# Fitting a nanobody to a DUF1653 protein surface

The site on this DUF1653 domain-containing protein, from unclassified Ounavirinae, poses a mixed chemical problem. Aromatic and aliphatic side chains lie among charged groups, amides and exposed backbone. A binder has to displace water from this surface while leaving buried polar groups with suitable partners.

Target sequence: MVQFSSKLPKYLCYKPRQGLYEVLSWCNIKVESTDEWVRGLVYRSNETGEVYSRPLTAFTENFEVFYS

Starting nanobody sequence: QVQLQESGGGLVQAGGSLRLSCAASGNILYIYLMGWYRQAPGKERELVASIISDGSTAYADSVKGRFTISRDNAKNTVYLQMNSLKPEDTAVYYCAALVPYYDSSSGRYVTKGLYWGQGTQVTVSS

Folding the sequences together gives this model.
């Protein structure tokens, strides 16, 4: 699993497809199965412009993280 | 800072070939990713091909088997060999580079930025 600092990342690279993403913000995501809020990232594809979110704990080692 | 200089675009008949080049210059110690995106009028930009620092590559499905990305580390230059060109390949092709450093004091990659070339037009006539 990728470890995150308290500083917001700037970019992510999903290595298998070499997808680049710009990180937009932190977010809170409600996990329906546990009724808990977990911290995540909001990020945008550099290719399509589509915006995604994902819990911090769901980033595998397939992601490389870049800070400013 | 960092500049990307693209070359090799132009007009070519369907079935032909072109070779694009992108040279990175400036204060560069390390380039993590170099690659090519394209955008045709009225379409979304798409990743065409890229290569990361471990040498692995990625390609859009529409170009696999026809396009080859390669890198000359001594020149900080990436190439895109485009074979069997089709009218659907007509677009402006942009070079991109992600230039980070590893900051040993923080234990993290710190990025100078994501840099883009000016774009080079590729036109494939039928």
């Amino acid at each position: 699993m990728v470890q995150f600092s308290s500083k917001l990342p700037k970019y992510l690279c999903y290595k298998p497809r070499q997808g680049l993403y710009e990180v937009l913000s932190w977010c809170n995501i409600k996990v329906e199965s546990t009724d808990e809020w977990v911290r995540g990232l909001v990020y945008r594809s550099n290719e399509t412009g589509e915006v995604y979110s994902r819990p911090l704990t769901a980033f595998t080692e397939n992601f490389e993280v870049f800070y400013s | 800072q960092v500049q990307l200089q693209e070359s090799g675009g132009g007009l070519v008949q369907a079935g032909g070939s072109l070779r694009l080049s992108c040279a990175a210059s400036g204060n560069i110690l390390y380039i993590y990713l170099m690659g090519w995106y394209r955008q045709a009028p009225g379409k979304e930009r798409e990743l065409v091909a890229s290569i990361i620092s471990d040498g692995s590559t990625a390609y859009a499905d529409s170009v696999k088997g026809r396009f080859t990305i390669s890198r000359d580390n001594a020149k900080n230059t990436v190439y895109l060999q485009m074979n069997s060109l089709k009218p659907e390949d007509t677009a402006v092709y942009y070079c991109a580079a992600l230039v980070p450093y590893y900051d040993s004091s923080s234990g993290r990659y710190v990025t100078k930025g994501l840099y883009w070339g000016q774009g080079t037009q590729v036109t494939v006539s039928s």

All structures and binding effects described here are computed, and none is measured.

In the starting model, the binder's CDR1 and CDR3 loops cover target Tyr11, Cys13, Leu20 and Phe66, and the CDR3 backbone pairs with that of target Tyr67. CDR2 gathers around target Gln18, while the framework meets the target loop bearing Asn46 and Glu47. Each round makes substitutions in the template, meaning the best binder design so far, and is judged against it.

## CDR1 and CDR3 at the aromatic face

In round 1, the predicted outcome of Tyr32 to Trp with Leu98 to Phe is a less stable complex. In the template, binder Tyr32 rests against target Cys13, Glu64 and Phe66, and binder Leu98 against target Tyr11 and Phe66. Both replacements are larger and may crowd this face, but the variant cannot be placed reliably, so its contacts are unknown. The starting design remains the template.

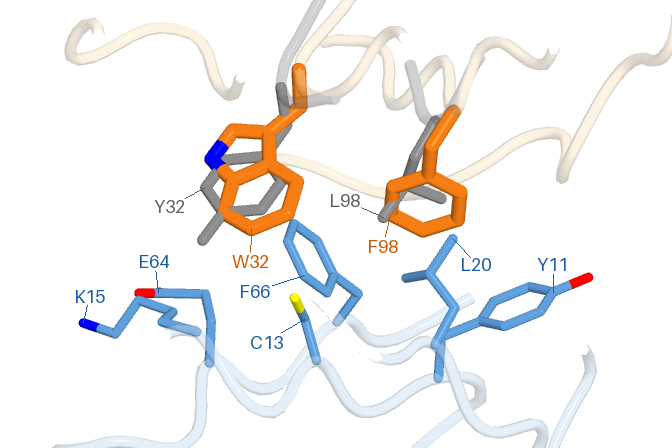
Tyr32 to Trp and Leu98 to Phe near target Tyr11, Cys13, Glu64 and Phe66, with old side chains gray, new ones orange and target residues blue. In every panel, a dashed line is a polar contact in that particular model; the description keeps to bonds found in a majority of the models.

The Arg108 to His variant of round 2 is predicted to bind better and becomes the template. The compact, mostly neutral histidine touches target Ser5 and Tyr67, just as the long, cationic arginine does. Elsewhere, the backbone of binder Leu114 gains a hydrogen bond to target Tyr11, while binder Thr111 leaves target Lys10. A full positive charge seems unnecessary at position 108, although the local contacts do not explain the gain.

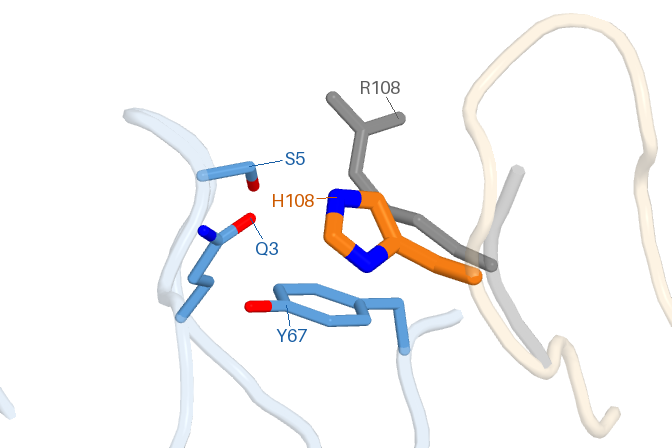
Arg108 to His beside target Gln3, Ser5 and Tyr67.

In round 3, Leu98 to Phe alone greatly weakens predicted affinity. Binder Leu98 touches target Phe66 in the current template, whereas the variant has no dependable bound arrangement. A rigid ring may be hard to accommodate in the loop as it stands, and the substitution is set aside.

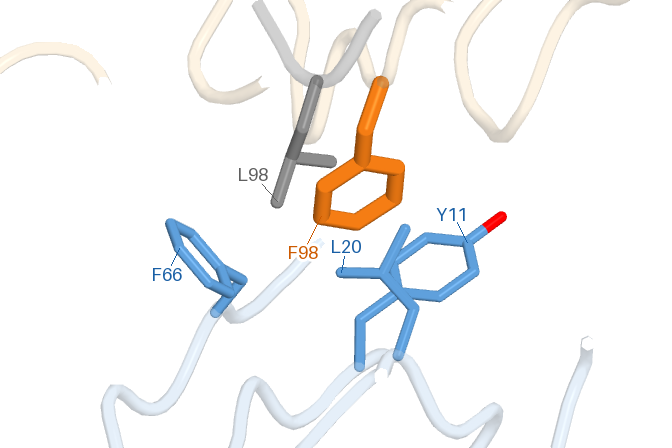
Leu98 to Phe with target Tyr11, Leu20 and Phe66.

If we introduce Leu98 to Phe together with Pro100 to Val, as in round 4, we see tighter predicted binding. Binder Phe98 reaches target Tyr11 and Leu20 as well as Phe66, and binder Val100 keeps the proline's contact with Phe66. Binder Thr111 adds a hydrogen bond to the backbone of target Tyr67, although binder His108 leaves target Ser5 and binder Leu114 loses its bond to target Tyr11.

Only Val100 separates this variant from that of round 3, so the value of Phe98 depends on its neighbour. Removing proline's backbone constraint plausibly lets the ring settle across the nonpolar patch. Both substitutions enter the template.

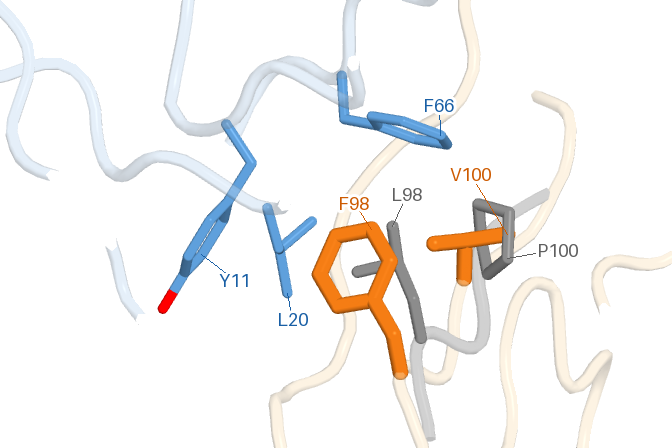
Leu98 to Phe and Pro100 to Val with target Tyr11, Leu20 and Phe66.

## CDR2 and the backbone pairing at target Tyr67

Round 5 combines Tyr32 to Asn, Ile52 to Asn and Thr111 to Glu; predicted binding is sharply diminished. In the template, binder Ile52 lies against target Lys15 and Gln18, while binder Thr111 touches target Tyr11 and hydrogen bonds to the Tyr67 backbone. No trustworthy complex emerges for the variant. Losing the ring at position 32 or bringing a carboxylate against the aromatic face could each be costly, but the effects cannot be separated. The template is unchanged.

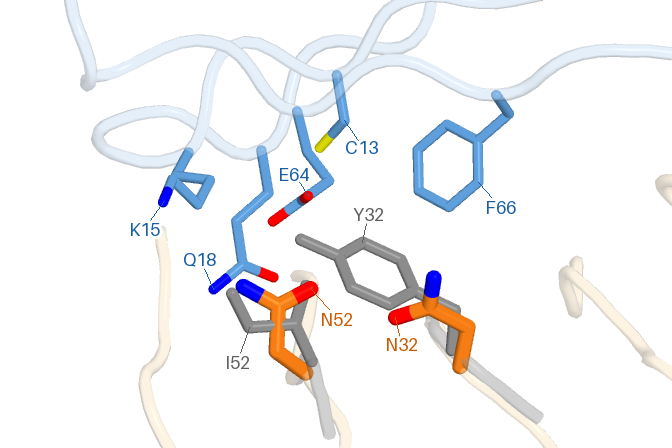
Tyr32 to Asn and Ile52 to Asn, laid onto the earlier design's pose, near target Cys13, Lys15, Gln18, Glu64 and Phe66.

In round 6, the computed outcome of Ile52 to Ser, Val110 to Met and Thr111 to Val is a more stable complex. Binder Ser52 gives up the isoleucine's packing and only grazes target Gln18. Binder Met110 retains the valine's contact with target Ser68 and extends to Tyr67.

Binder Val111 cannot form threonine's side-chain hydrogen bond, but it preserves the backbone pairing with target Tyr67 and meets target Lys10 and Phe66 as well as Tyr11. Broader nonpolar contact along CDR3 is a reasonable explanation, though no single substitution can be credited. All three are carried forward.

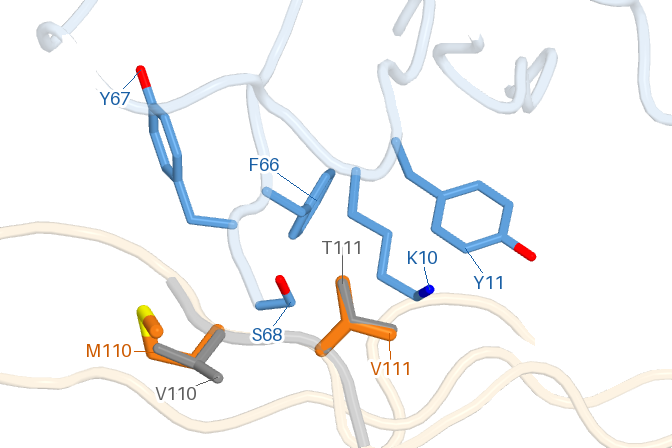
Thr111 to Val and Val110 to Met beside target Lys10, Tyr11, Phe66, Tyr67 and Ser68.

## Side chains around target Phe66

The round 7 variant, Phe98 to Tyr with Met110 to Phe, is predicted to bind far worse and is dropped. Both new side chains keep their predecessors' target partners: Tyr11, Leu20 and Phe66 for position 98, and Tyr67 and Ser68 for position 110. The differences appear in the framework, where binder Tyr37 loses its hydrogen bond to target Asn46 and its contact with Glu47. Binder Glu44 also moves away from the like charge of target Glu50. An added hydroxyl or a stiffer ring may shift the whole binder, but the local contacts identify no cause.

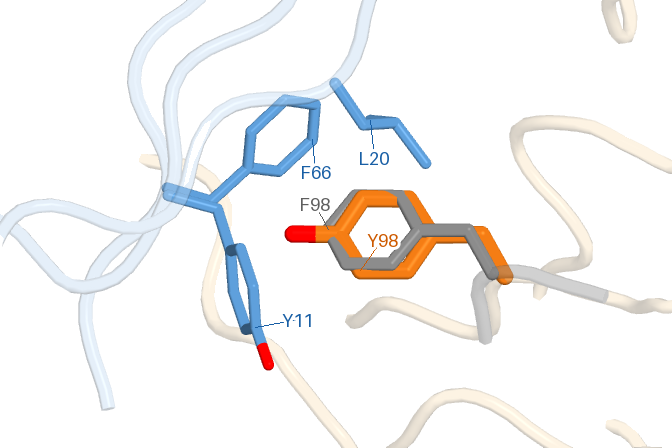
Phe98 to Tyr among target Tyr11, Leu20 and Phe66.

In round 8, Tyr32 to Pro with Met110 to Phe greatly weakens predicted affinity. Binder Pro32 still touches target Phe66 but no longer reaches Cys13 or Glu64, although binder Tyr30 gains a hydrogen bond to that glutamate. Binder Phe110 again keeps the methionine's partners, and the framework changes of round 7 recur. That repetition casts suspicion on the shared Phe110, while reduced coverage at position 32 may also contribute. Neither substitution is kept.

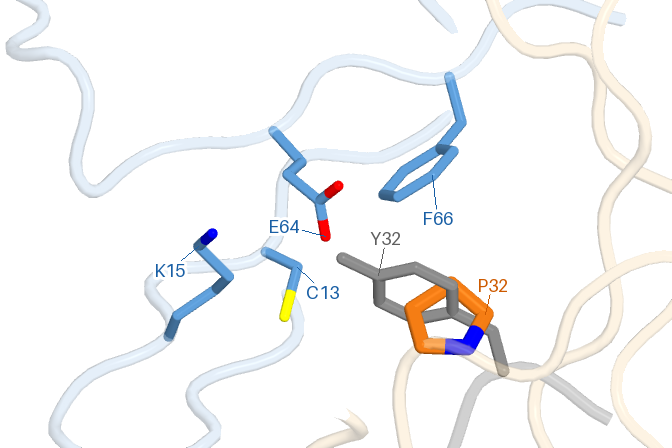
Tyr32 to Pro near target Cys13, Lys15, Glu64 and Phe66.

When round 9 introduces Tyr109 to Val and Lys112 to Asp, we see tighter modelled binding. Binder Val109 loses the tyrosine's contact with target Glu64, but stays against Phe66 and keeps the backbone pairing with Tyr67. Binder residue 112 has no persistent target contact as either lysine or aspartate. The contacts therefore do not explain the gain; valine's preference for an extended backbone and the charge reversal are both possible contributors. The pair joins the template.

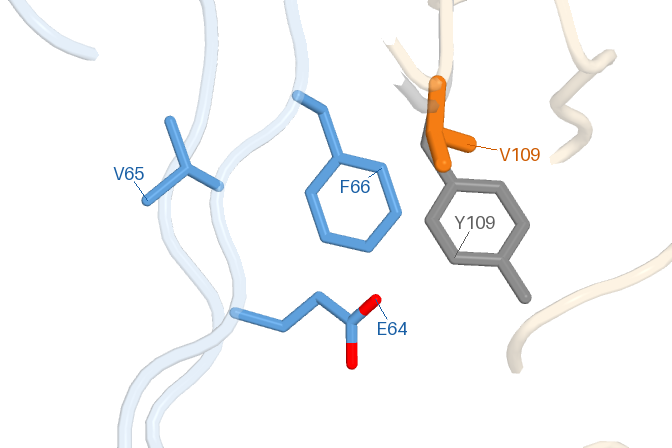
Tyr109 to Val alongside target Glu64, Val65 and Phe66.

## The patch from target Tyr11 and Leu20 to Phe66

Round 10 combines Tyr32 to Leu, Phe98 to Leu and Leu114 to Phe; predicted binding is severely diminished. The variant removes the binder rings that meet target Phe66 and enlarges binder residue 114, which only brushes target Tyr11, Leu20 and Asn46. Its position on the target is uncertain. The leucines may cover the patch less fully, or the new ring may lack room. The template stands.

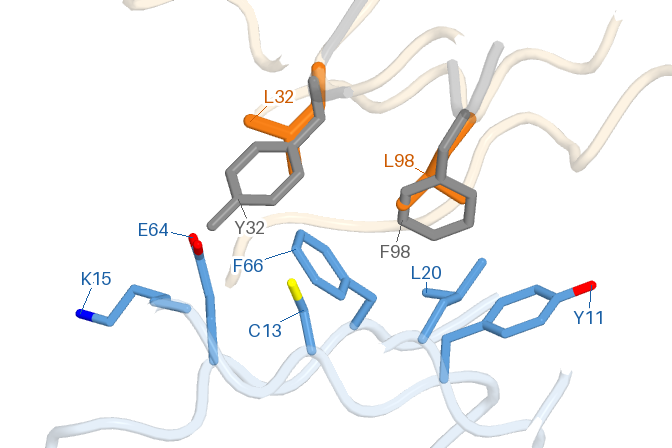
Phe98 to Leu and Tyr32 to Leu near target Tyr11, Cys13, Leu20, Glu64 and Phe66.

In round 11, the predicted outcome of Val109 to Glu with Leu114 to Pro is a much less stable complex. No reliable new contacts can be assigned. Glutamate would put a charge where binder Val109 meets target Phe66. Binder Leu114 has little direct contact to lose, but proline removes a backbone NH and could distort the base of CDR3. Both substitutions are discarded.

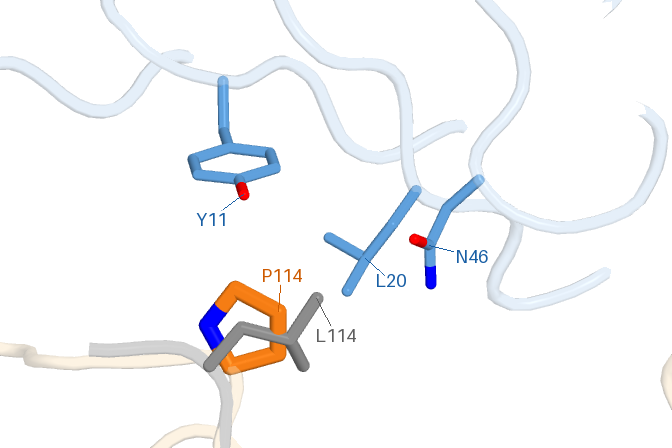
Leu114 to Pro, laid onto the earlier design's pose, near target Tyr11, Leu20 and Asn46.

The round 12 variant, carrying Tyr32 to Glu, Phe98 to Ser and Val100 to Asp, is expected to bind far worse and is dropped. All of the replaced binder residues touch target Phe66, and the variant finds no well-defined binding position. Serine and carboxylates are probably poor partners for that ring, since burying them costs hydration. Binder Glu32 could also repel target Glu64.

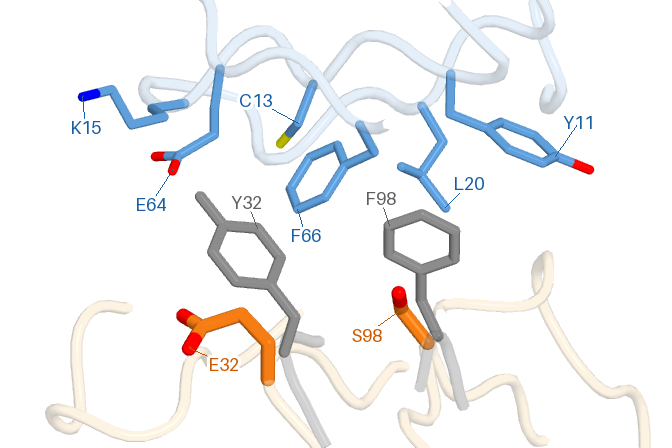
Tyr32 to Glu and Phe98 to Ser, laid onto the earlier design's pose, near target Tyr11, Cys13, Leu20, Glu64 and Phe66.

In round 13, Val100 to Phe with His108 to Ser sharply weakens computed affinity. In the template, binder Val100 meets target Phe66 and binder His108 meets target Tyr67; the variant's geometry is unresolved. Phenylalanine may overfill the first position, while serine may be too short for the second. Valine and histidine are retained.

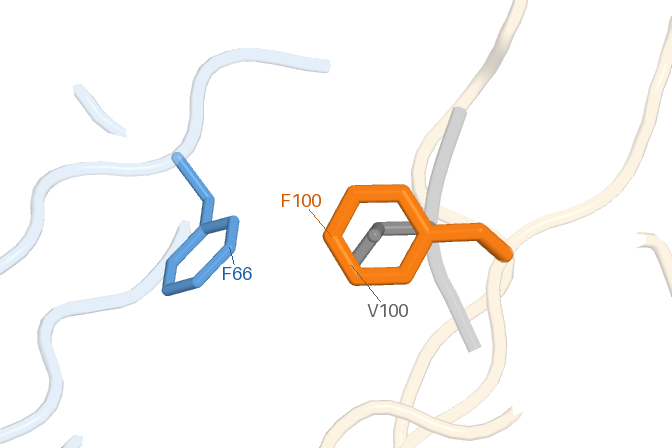
Val100 to Phe next to target Phe66.

## Target Gln18 and the adjoining face

If we introduce Tyr32 to Gln and Ser50 to Pro in round 14, we see much looser predicted binding. Binder Gln32 hydrogen bonds to target Glu64 and still touches Phe66, but leaves Cys13. Binder Pro50 rests against target Gln18 without the serine's hydrogen bond. Binder Tyr37 and Glu46 also lose contact with target Glu47. The new bond, and the separation of those like-charged glutamates, apparently fail to offset the losses. The template is unchanged.

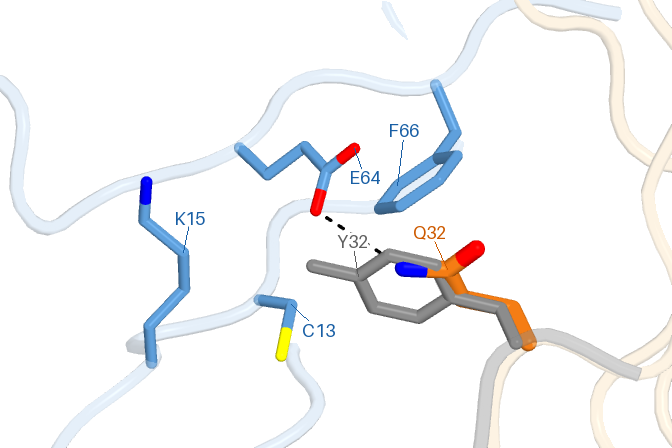
Tyr32 to Gln with target Cys13, Lys15, Glu64 and Phe66.

Round 15 pairs Leu33 to Trp with Leu114 to Arg; modelled binding is greatly diminished. Binder Leu33 sits against target Gln18 and Leu20, where an indole may be too large. Arginine at binder position 114 would bring a charge to the margin of the nonpolar patch. The variant yields no credible placement from which to distinguish these explanations, and it is set aside.

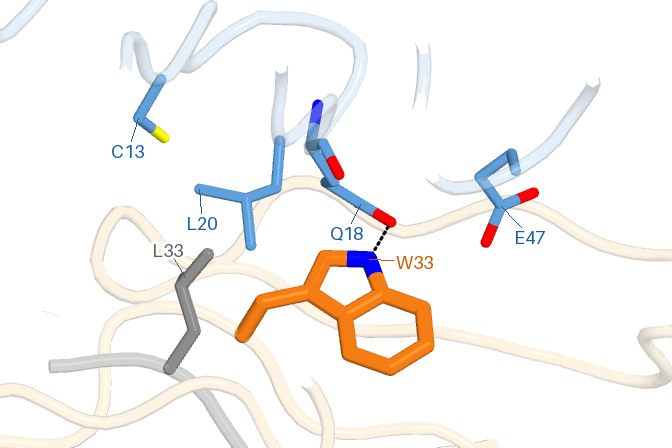
Leu33 to Trp near target Cys13, Gln18, Leu20 and Glu47.

In round 16, the predicted outcome of Ile51 to Leu with Phe98 to Met is a less stable complex. Binder Leu51 preserves the backbone hydrogen bond to target Gln18, and binder Met98 still touches target Tyr11, Leu20 and Phe66. Binder Leu114 settles against target Tyr11, while binder Val111 leaves target Lys10. These small changes do not clearly explain the loss, though flexible methionine may match the patch less well than a flat ring. Neither substitution is adopted.

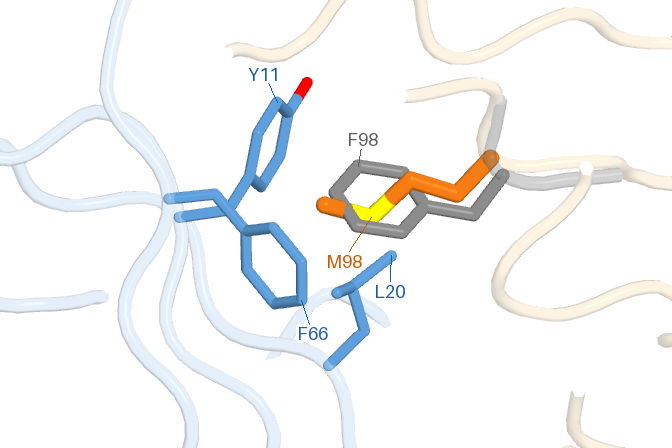
Phe98 to Met among target Tyr11, Leu20 and Phe66.

## The whole interface

The best design is the template from round 9, predicted to bind far better than the start and modelled with a confident interface. It carries Ile52 to Ser, Leu98 to Phe, Pro100 to Val, Arg108 to His, Tyr109 to Val, Val110 to Met, Thr111 to Val and Lys112 to Asp.

Final nanobody sequence: QVQLQESGGGLVQAGGSLRLSCAASGNILYIYLMGWYRQAPGKERELVASISSDGSTAYADSVKGRFTISRDNAKNTVYLQMNSLKPEDTAVYYCAAFVVYYDSSSGHVMVDGLYWGQGTQVTVSS

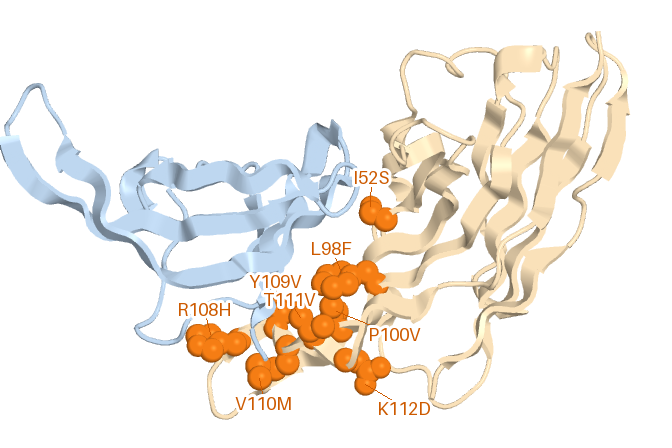
The whole final complex, with the target pale blue, the binder pale orange and side chains that differ from the start as orange spheres.

The predictions favor a closely fitted, largely nonpolar cover over target Phe66, Tyr11 and Leu20. On the binder, this means tyrosine at 32, leucine at 33, and phenylalanine at 98 paired with valine rather than proline at 100. Along target Tyr67, they favor binder His108, a flexible Met110, and valines at 109 and 111 that preserve backbone pairing. The favored design also retains hydrogen bonds from binder Ser50, Ile51 and Ser56 to target Gln18, and from the framework to target Asn46 and Glu47. Binder position 52 tolerates a small serine.

The predictions disfavor binders that put carboxylates against the aromatic face, replace Tyr32, add large rings at 33, 100, 110 or 114, or introduce proline at 32, 50 or 114. Because these warnings come from combined substitutions, each is provisional, and a side chain is best judged together with its neighbours.